The target was a Macro domain-containing protein from unclassified Lachnospiraceae.

Target sequence: MVFTEVQEDLFQLPEDYYLAQCISSDFAFTSNTSQAFDKKYGTRSELKRRSMAGMSTAGTYPTVIQTDREPGDGQVFNLVTKEHYYGTTSYETLQQCLALMKERVINQRIEKLAMPQIGCDQDQLEWLKVSTLILKTFADVKNLEIMVCLP

Starting nanobody, numbered sequentially along the chain: QVQLVESGGGSVQAGGSLRLSCAASGSTFSIFTMGWFRQAPGKEREGVAALFIRHGLTYYADSVKGRFTVSLDNAKNTVYLQMNSLKPEDTALYYCAARTSRVVDVEFTLEYDYWGQGTQVTVSA

All structures and binding changes here were predicted by a computational model, not measured.

The first design put aspartate in place of the nanobody's Leu57 and glutamate in place of Val104. Leu57, in CDR2, had rested on the target's helical residues Thr132, Leu135 and Lys136. Val104, in CDR3, had touched Phe3 and Leu135 and shared a backbone hydrogen bond with Phe3. This variant was predicted to be a much weaker binder than the starting baseline. No reliable pose emerged, plausibly because charges are costly to bury against a largely nonpolar surface.

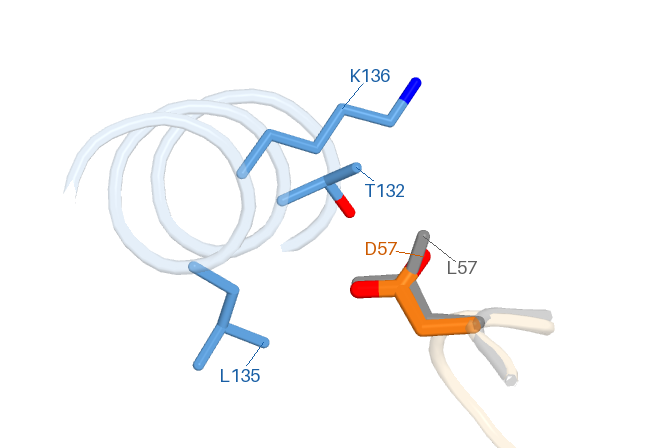
Aspartate in place of Leu57, overlaid on the earlier pose near Thr132, Leu135 and Lys136, with the old side chain gray, the new one orange and target residues blue. Only one of the repeated predictions is pictured each time, with dashes for its possible hydrogen bonds; the discussion ignores those that don't recur across predictions.

The second design had threonine in place of CDR3's Val103, which only grazed the target's Val2, Phe3 and Thr4. Predicted binding improved, and this became the baseline. Threonine touched those residues just as lightly, while the nanobody's Leu110 settled against Val2. A polar group may suit this peripheral position, though the contacts offered little explanation.

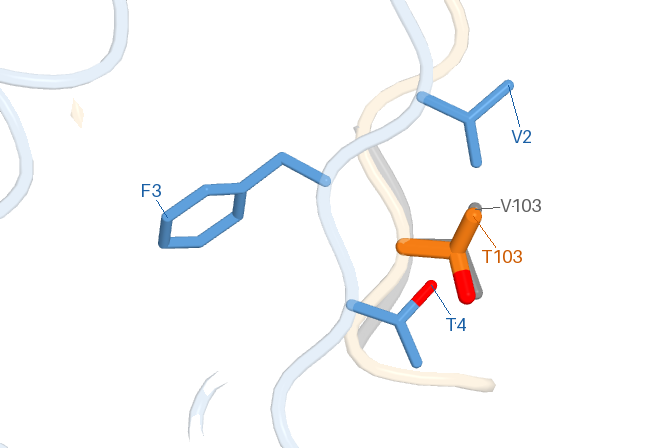
Threonine in place of Val103, beside the target's Val2, Phe3 and Thr4.

Next came threonine in place of Val104 and leucine in place of Asp105, residues that had lain against the target's Phe3 and Leu135, and its Val2, respectively. Put simply, the pair made the modelled nanobody stick far less tightly. Leu105 still met Val2, and Thr104 kept the backbone bond but lost its packing on Phe3. The nanobody's His55 and Arg102 also gave up contacts. A hydroxyl may fit poorly between the target's nonpolar side chains, although either substitution could have been responsible.

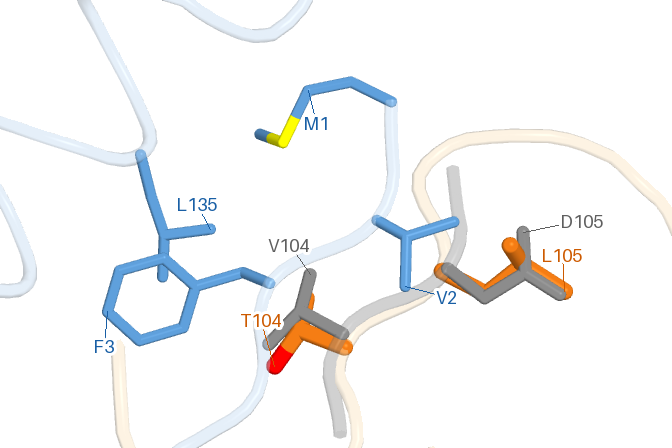
Threonine in place of Val104 and leucine in place of Asp105, with the target's Met1, Val2, Phe3 and Leu135.

Another design combined serine in place of CDR2's Tyr59, which leaned on the target's Ala139, with valine in place of CDR3's Glu107, which hydrogen-bonded to the backbone of the target's Met1. The computed reading was a large loss in affinity. Ser59 made no lasting contact, and Val107 merely brushed Met1. Both shorter side chains apparently fell short of their partners, and valine's cannot form hydrogen bonds.

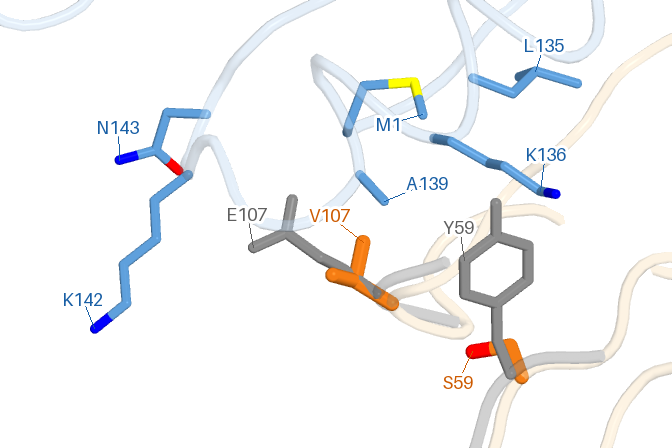
Valine in place of Glu107 and serine in place of Tyr59, with target residues including Met1, Ala139 and Lys142.

Arginine in place of Glu107 then changed that Met1-bonding residue alone. The predicted verdict was strongly unfavorable. Arg107 skimmed the target's Met1, Lys142 and Asn143 without a hydrogen bond. Losing that bond while bringing a positive charge near Lys142 probably accounted for the drop.

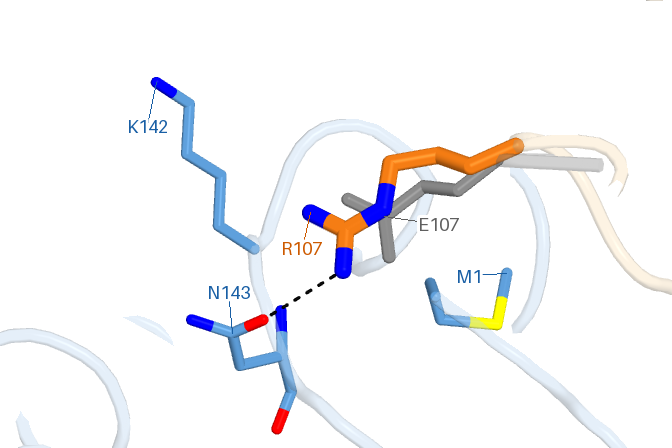
Arginine in place of Glu107, near the target's Met1, Lys142 and Asn143.

Tyrosine in place of Glu107 altered the same partner of Met1. The effect on predicted binding was roughly neutral, and the baseline stayed. Tyr107 hydrogen-bonded to the backbone of the target's Asp140 and lay against Lys142, while some packing elsewhere was lost. Negative charge therefore seemed dispensable if the side chain found another backbone partner.

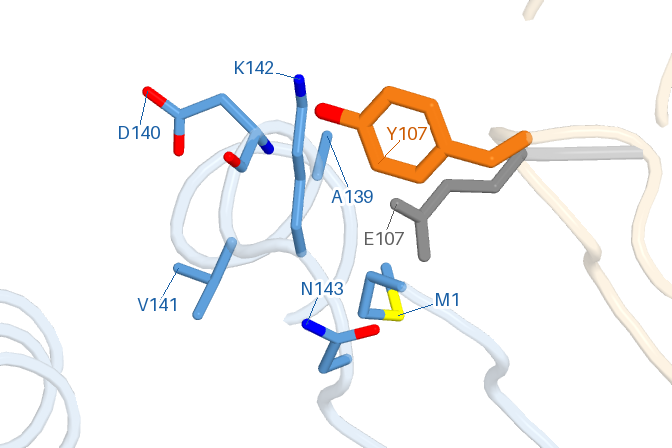
Tyrosine in place of Glu107, with target residues including Met1, Asp140 and Lys142.

The next design carried tryptophan in place of CDR3's Leu110, which rested on the target's Val2. This variant was a far weaker binder than the baseline in the prediction. The model found no dependable pose, perhaps because the large ring crowded the target or disturbed the loop.

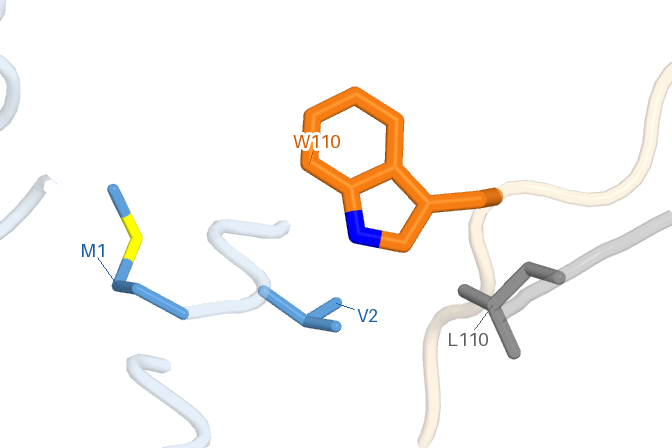
Tryptophan in place of Leu110, overlaid on the earlier pose near the target's Met1 and Val2.

Leucine in place of CDR2's Arg54 was then paired with isoleucine in place of CDR3's Val106. Arg54 had formed a salt bridge with the target's Glu5 and touched Leu128, while Val106 had met Met1 through packing and a backbone hydrogen bond. Predicted binding worsened. Ile106 kept its contacts and added Ala139, whereas Leu54 retained only Leu128. The missing salt bridge was the likelier cause, though it was not tested separately.

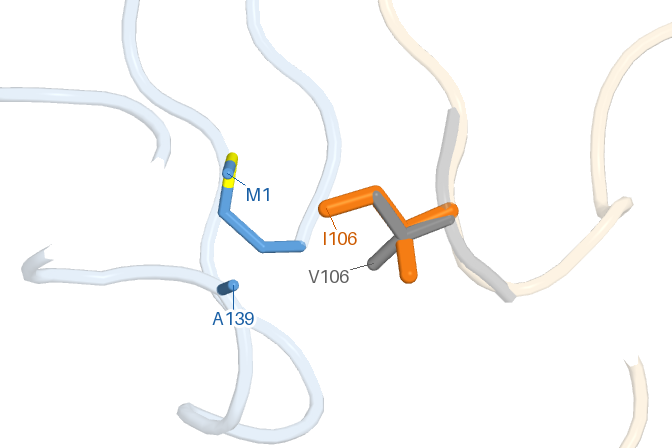
Isoleucine in place of Val106, beside the target's Met1 and Ala139.

Threonine in place of Val106 changed that same neighbor of Met1 by itself. In short, the nanobody was expected to stick more tightly, and the substitution joined the baseline. Thr106 kept the backbone pairing, added hydrogen bonds to the backbones of the target's Met1 and Ala139, and packed on Ala139. The nanobody's Asp62 gained a salt bridge with Lys142, while its Arg102 let go of Glu5. The hydroxyl probably satisfied backbone groups that valine could not, without adding bulk.

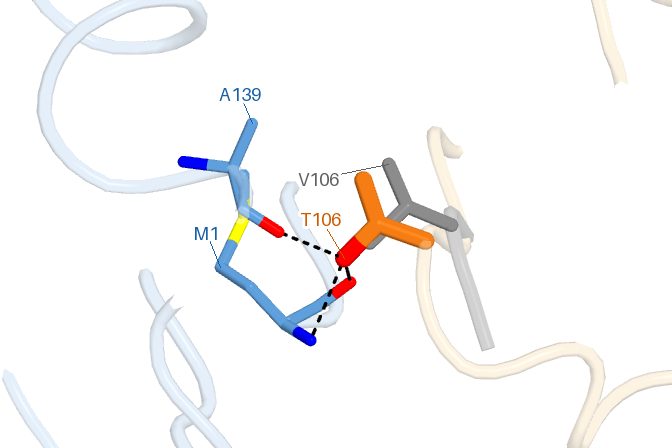
Threonine in place of Val106, beside the target's Met1 and Ala139.

The following design restored valine in place of the lightly touching Thr103 and put phenylalanine in place of Thr106, the partner of Met1 and Ala139. The model indicated a loss in affinity. Val103 packed on the target's Thr4 and Phe106 on Met1, Leu135 and Ala139, but the hydroxyl's hydrogen bonds and Asp62's salt bridge disappeared. Extra nonpolar contact apparently did not make up for removing both threonines.

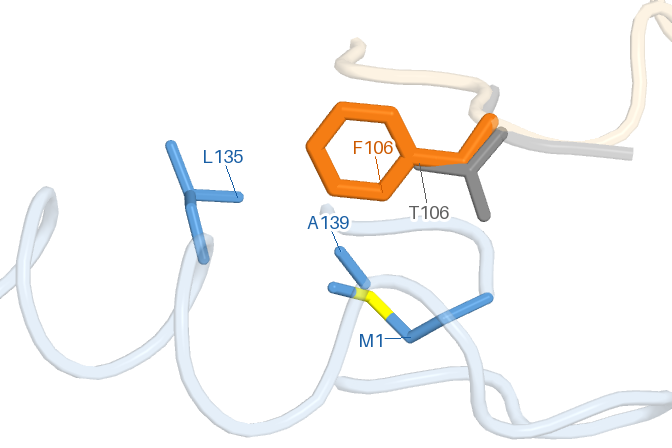
Phenylalanine in place of Thr106, with the target's Met1, Leu135 and Ala139.

Valine in place of CDR2's His55 came next, with serine in place of Thr106. His55 had spanned the target's Leu128, Ser131, Thr132 and Leu135, hydrogen-bonding to Ser131, while Thr106 had bridged Met1 and Ala139. The computed verdict was unfavorable. Val55 reached only Thr132, and Ser106 kept the hydrogen bonds but no longer packed on Ala139. Both smaller side chains likely left surface uncovered, despite new helix contacts from the nanobody's Phe52 and Arg54.

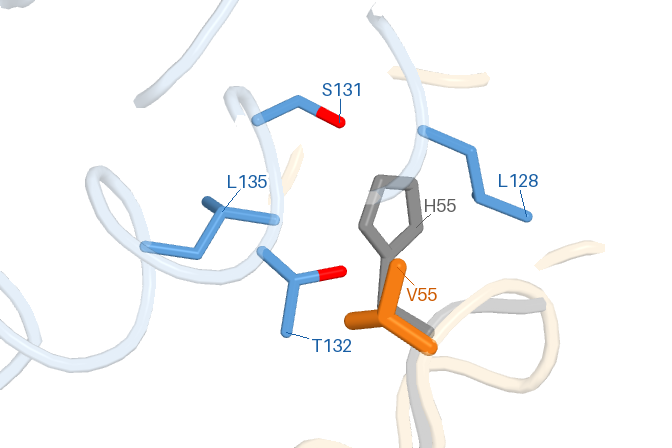
Valine in place of His55, against the target's Leu128, Ser131, Thr132 and Leu135.

Another design used histidine in place of CDR1's Phe32, which had no persistent target contact, and phenylalanine in place of the helix-spanning His55. The predicted effect on binding was favorable, and both were carried forward. Phe55 covered the target's Leu128, Ser131 and Leu135 without the hydrogen bond, and His32 stayed clear of the target. The nanobody's Tyr59 and Asp105 regained packing, while Asp62 lost its salt bridge. A nonpolar ring plausibly suited the two leucines, but His32 may have contributed indirectly.

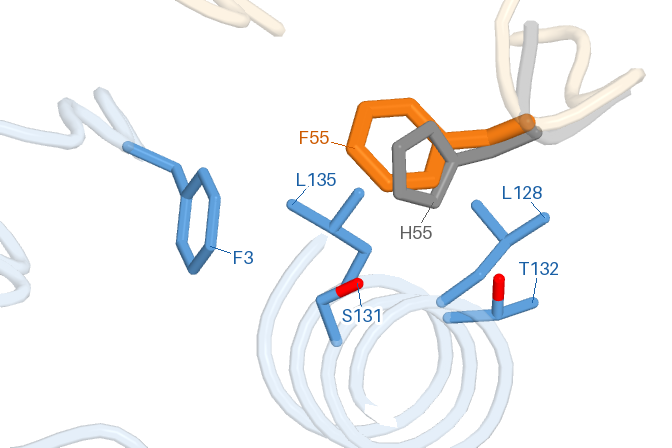
Phenylalanine in place of His55, with target residues including Leu128, Ser131 and Leu135.

Isoleucine in place of Leu110 followed, at a position that by then only grazed the target's Val2. The variant was predicted to bind about as well as the baseline, which was retained. Ile110 made equally faint contact, so a residue of the same size seemingly changed little.

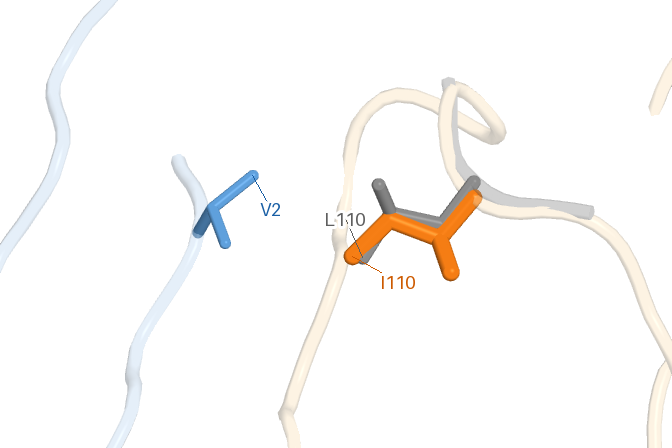
Isoleucine in place of Leu110, near the target's Val2.

The next design put valine in place of Asp105, which packed on the target's Val2. Modelled binding worsened. Val105 kept that contact and the nanobody's Thr103 gained a hydrogen bond to Thr4, but Glu107 lost its hold on Met1 and Lys142, and Tyr59 left Ala139. Aspartate may have helped position the loop for its neighbors.

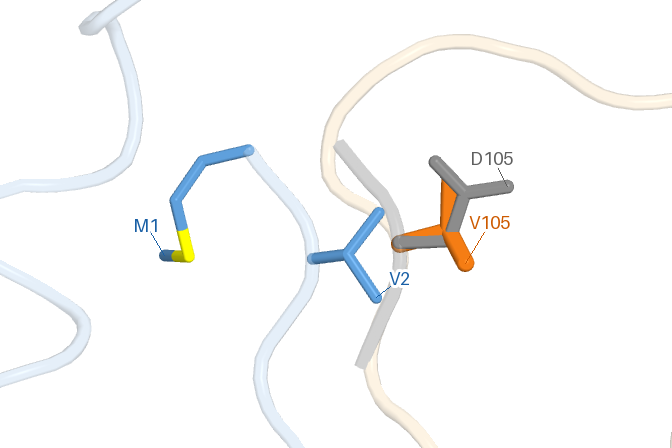
Valine in place of Asp105, with the target's Met1 and Val2.

Tryptophan in place of Asp105 was then combined with isoleucine in place of Glu107. Asp105 had touched the target's Val2, while Glu107 had bonded to the backbones of Met1 and Asn143 and lain against Lys142. Put simply, this nanobody was predicted to stick far less tightly. It had no reliable pose, consistent with added bulk and lost polar anchoring.

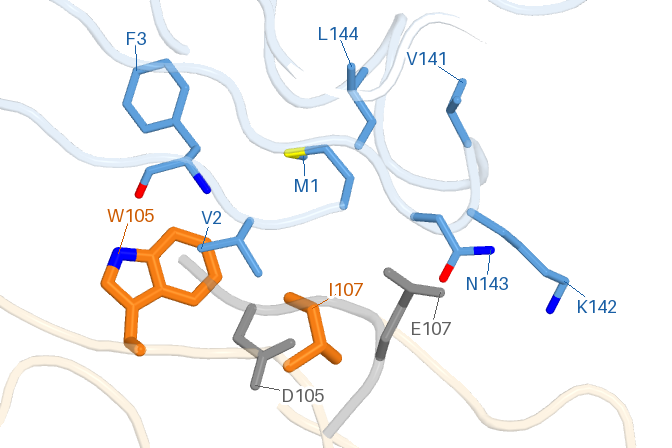
Tryptophan in place of Asp105 and isoleucine in place of Glu107, overlaid on the earlier pose near the target's Met1, Val2, Lys142 and Asn143.

The best design carried His32, Phe55, Thr103 and Thr106, and was predicted to bind far better than the starting nanobody.

Its sequence: QVQLVESGGGSVQAGGSLRLSCAASGSTFSIHTMGWFRQAPGKEREGVAALFIRFGLTYYADSVKGRFTVSLDNAKNTVYLQMNSLKPEDTALYYCAARTSRTVDTEFTLEYDYWGQGTQVTVSA

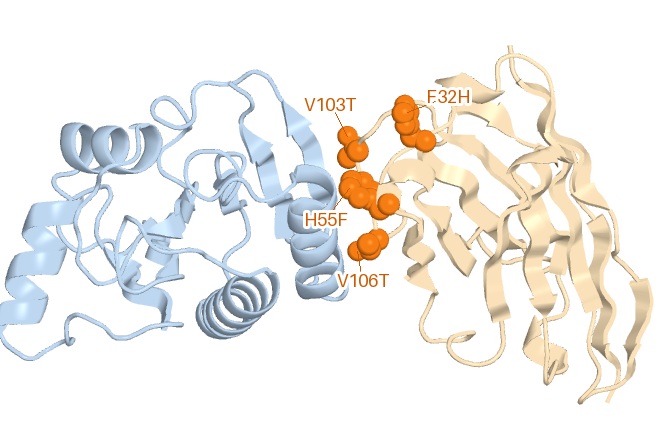
The final complex, with the target pale blue, the nanobody pale orange and side chains that differ from the start as orange spheres.

Against the target's helix, the predictions favored a ring at nanobody position 55 over Leu128 and Leu135, flanked by Leu57 and Tyr59, with Arg54 reaching the target's Glu5. In CDR3, they favored nonpolar Val104 pairing with Phe3, threonine at 103, aspartate at 105, and threonine at 106 bridging the backbones of Met1 and Ala139. Position 107 suited a side chain that hydrogen-bonded to the target's backbone, either glutamate or tyrosine.

The predictions disfavored arginine at 107, tryptophan at 110 and valine at 105. With less certainty, because the substitutions came in pairs, they also argued against acidic residues at 57 and 104, small side chains at 55 and 59, and removing the charge at 54.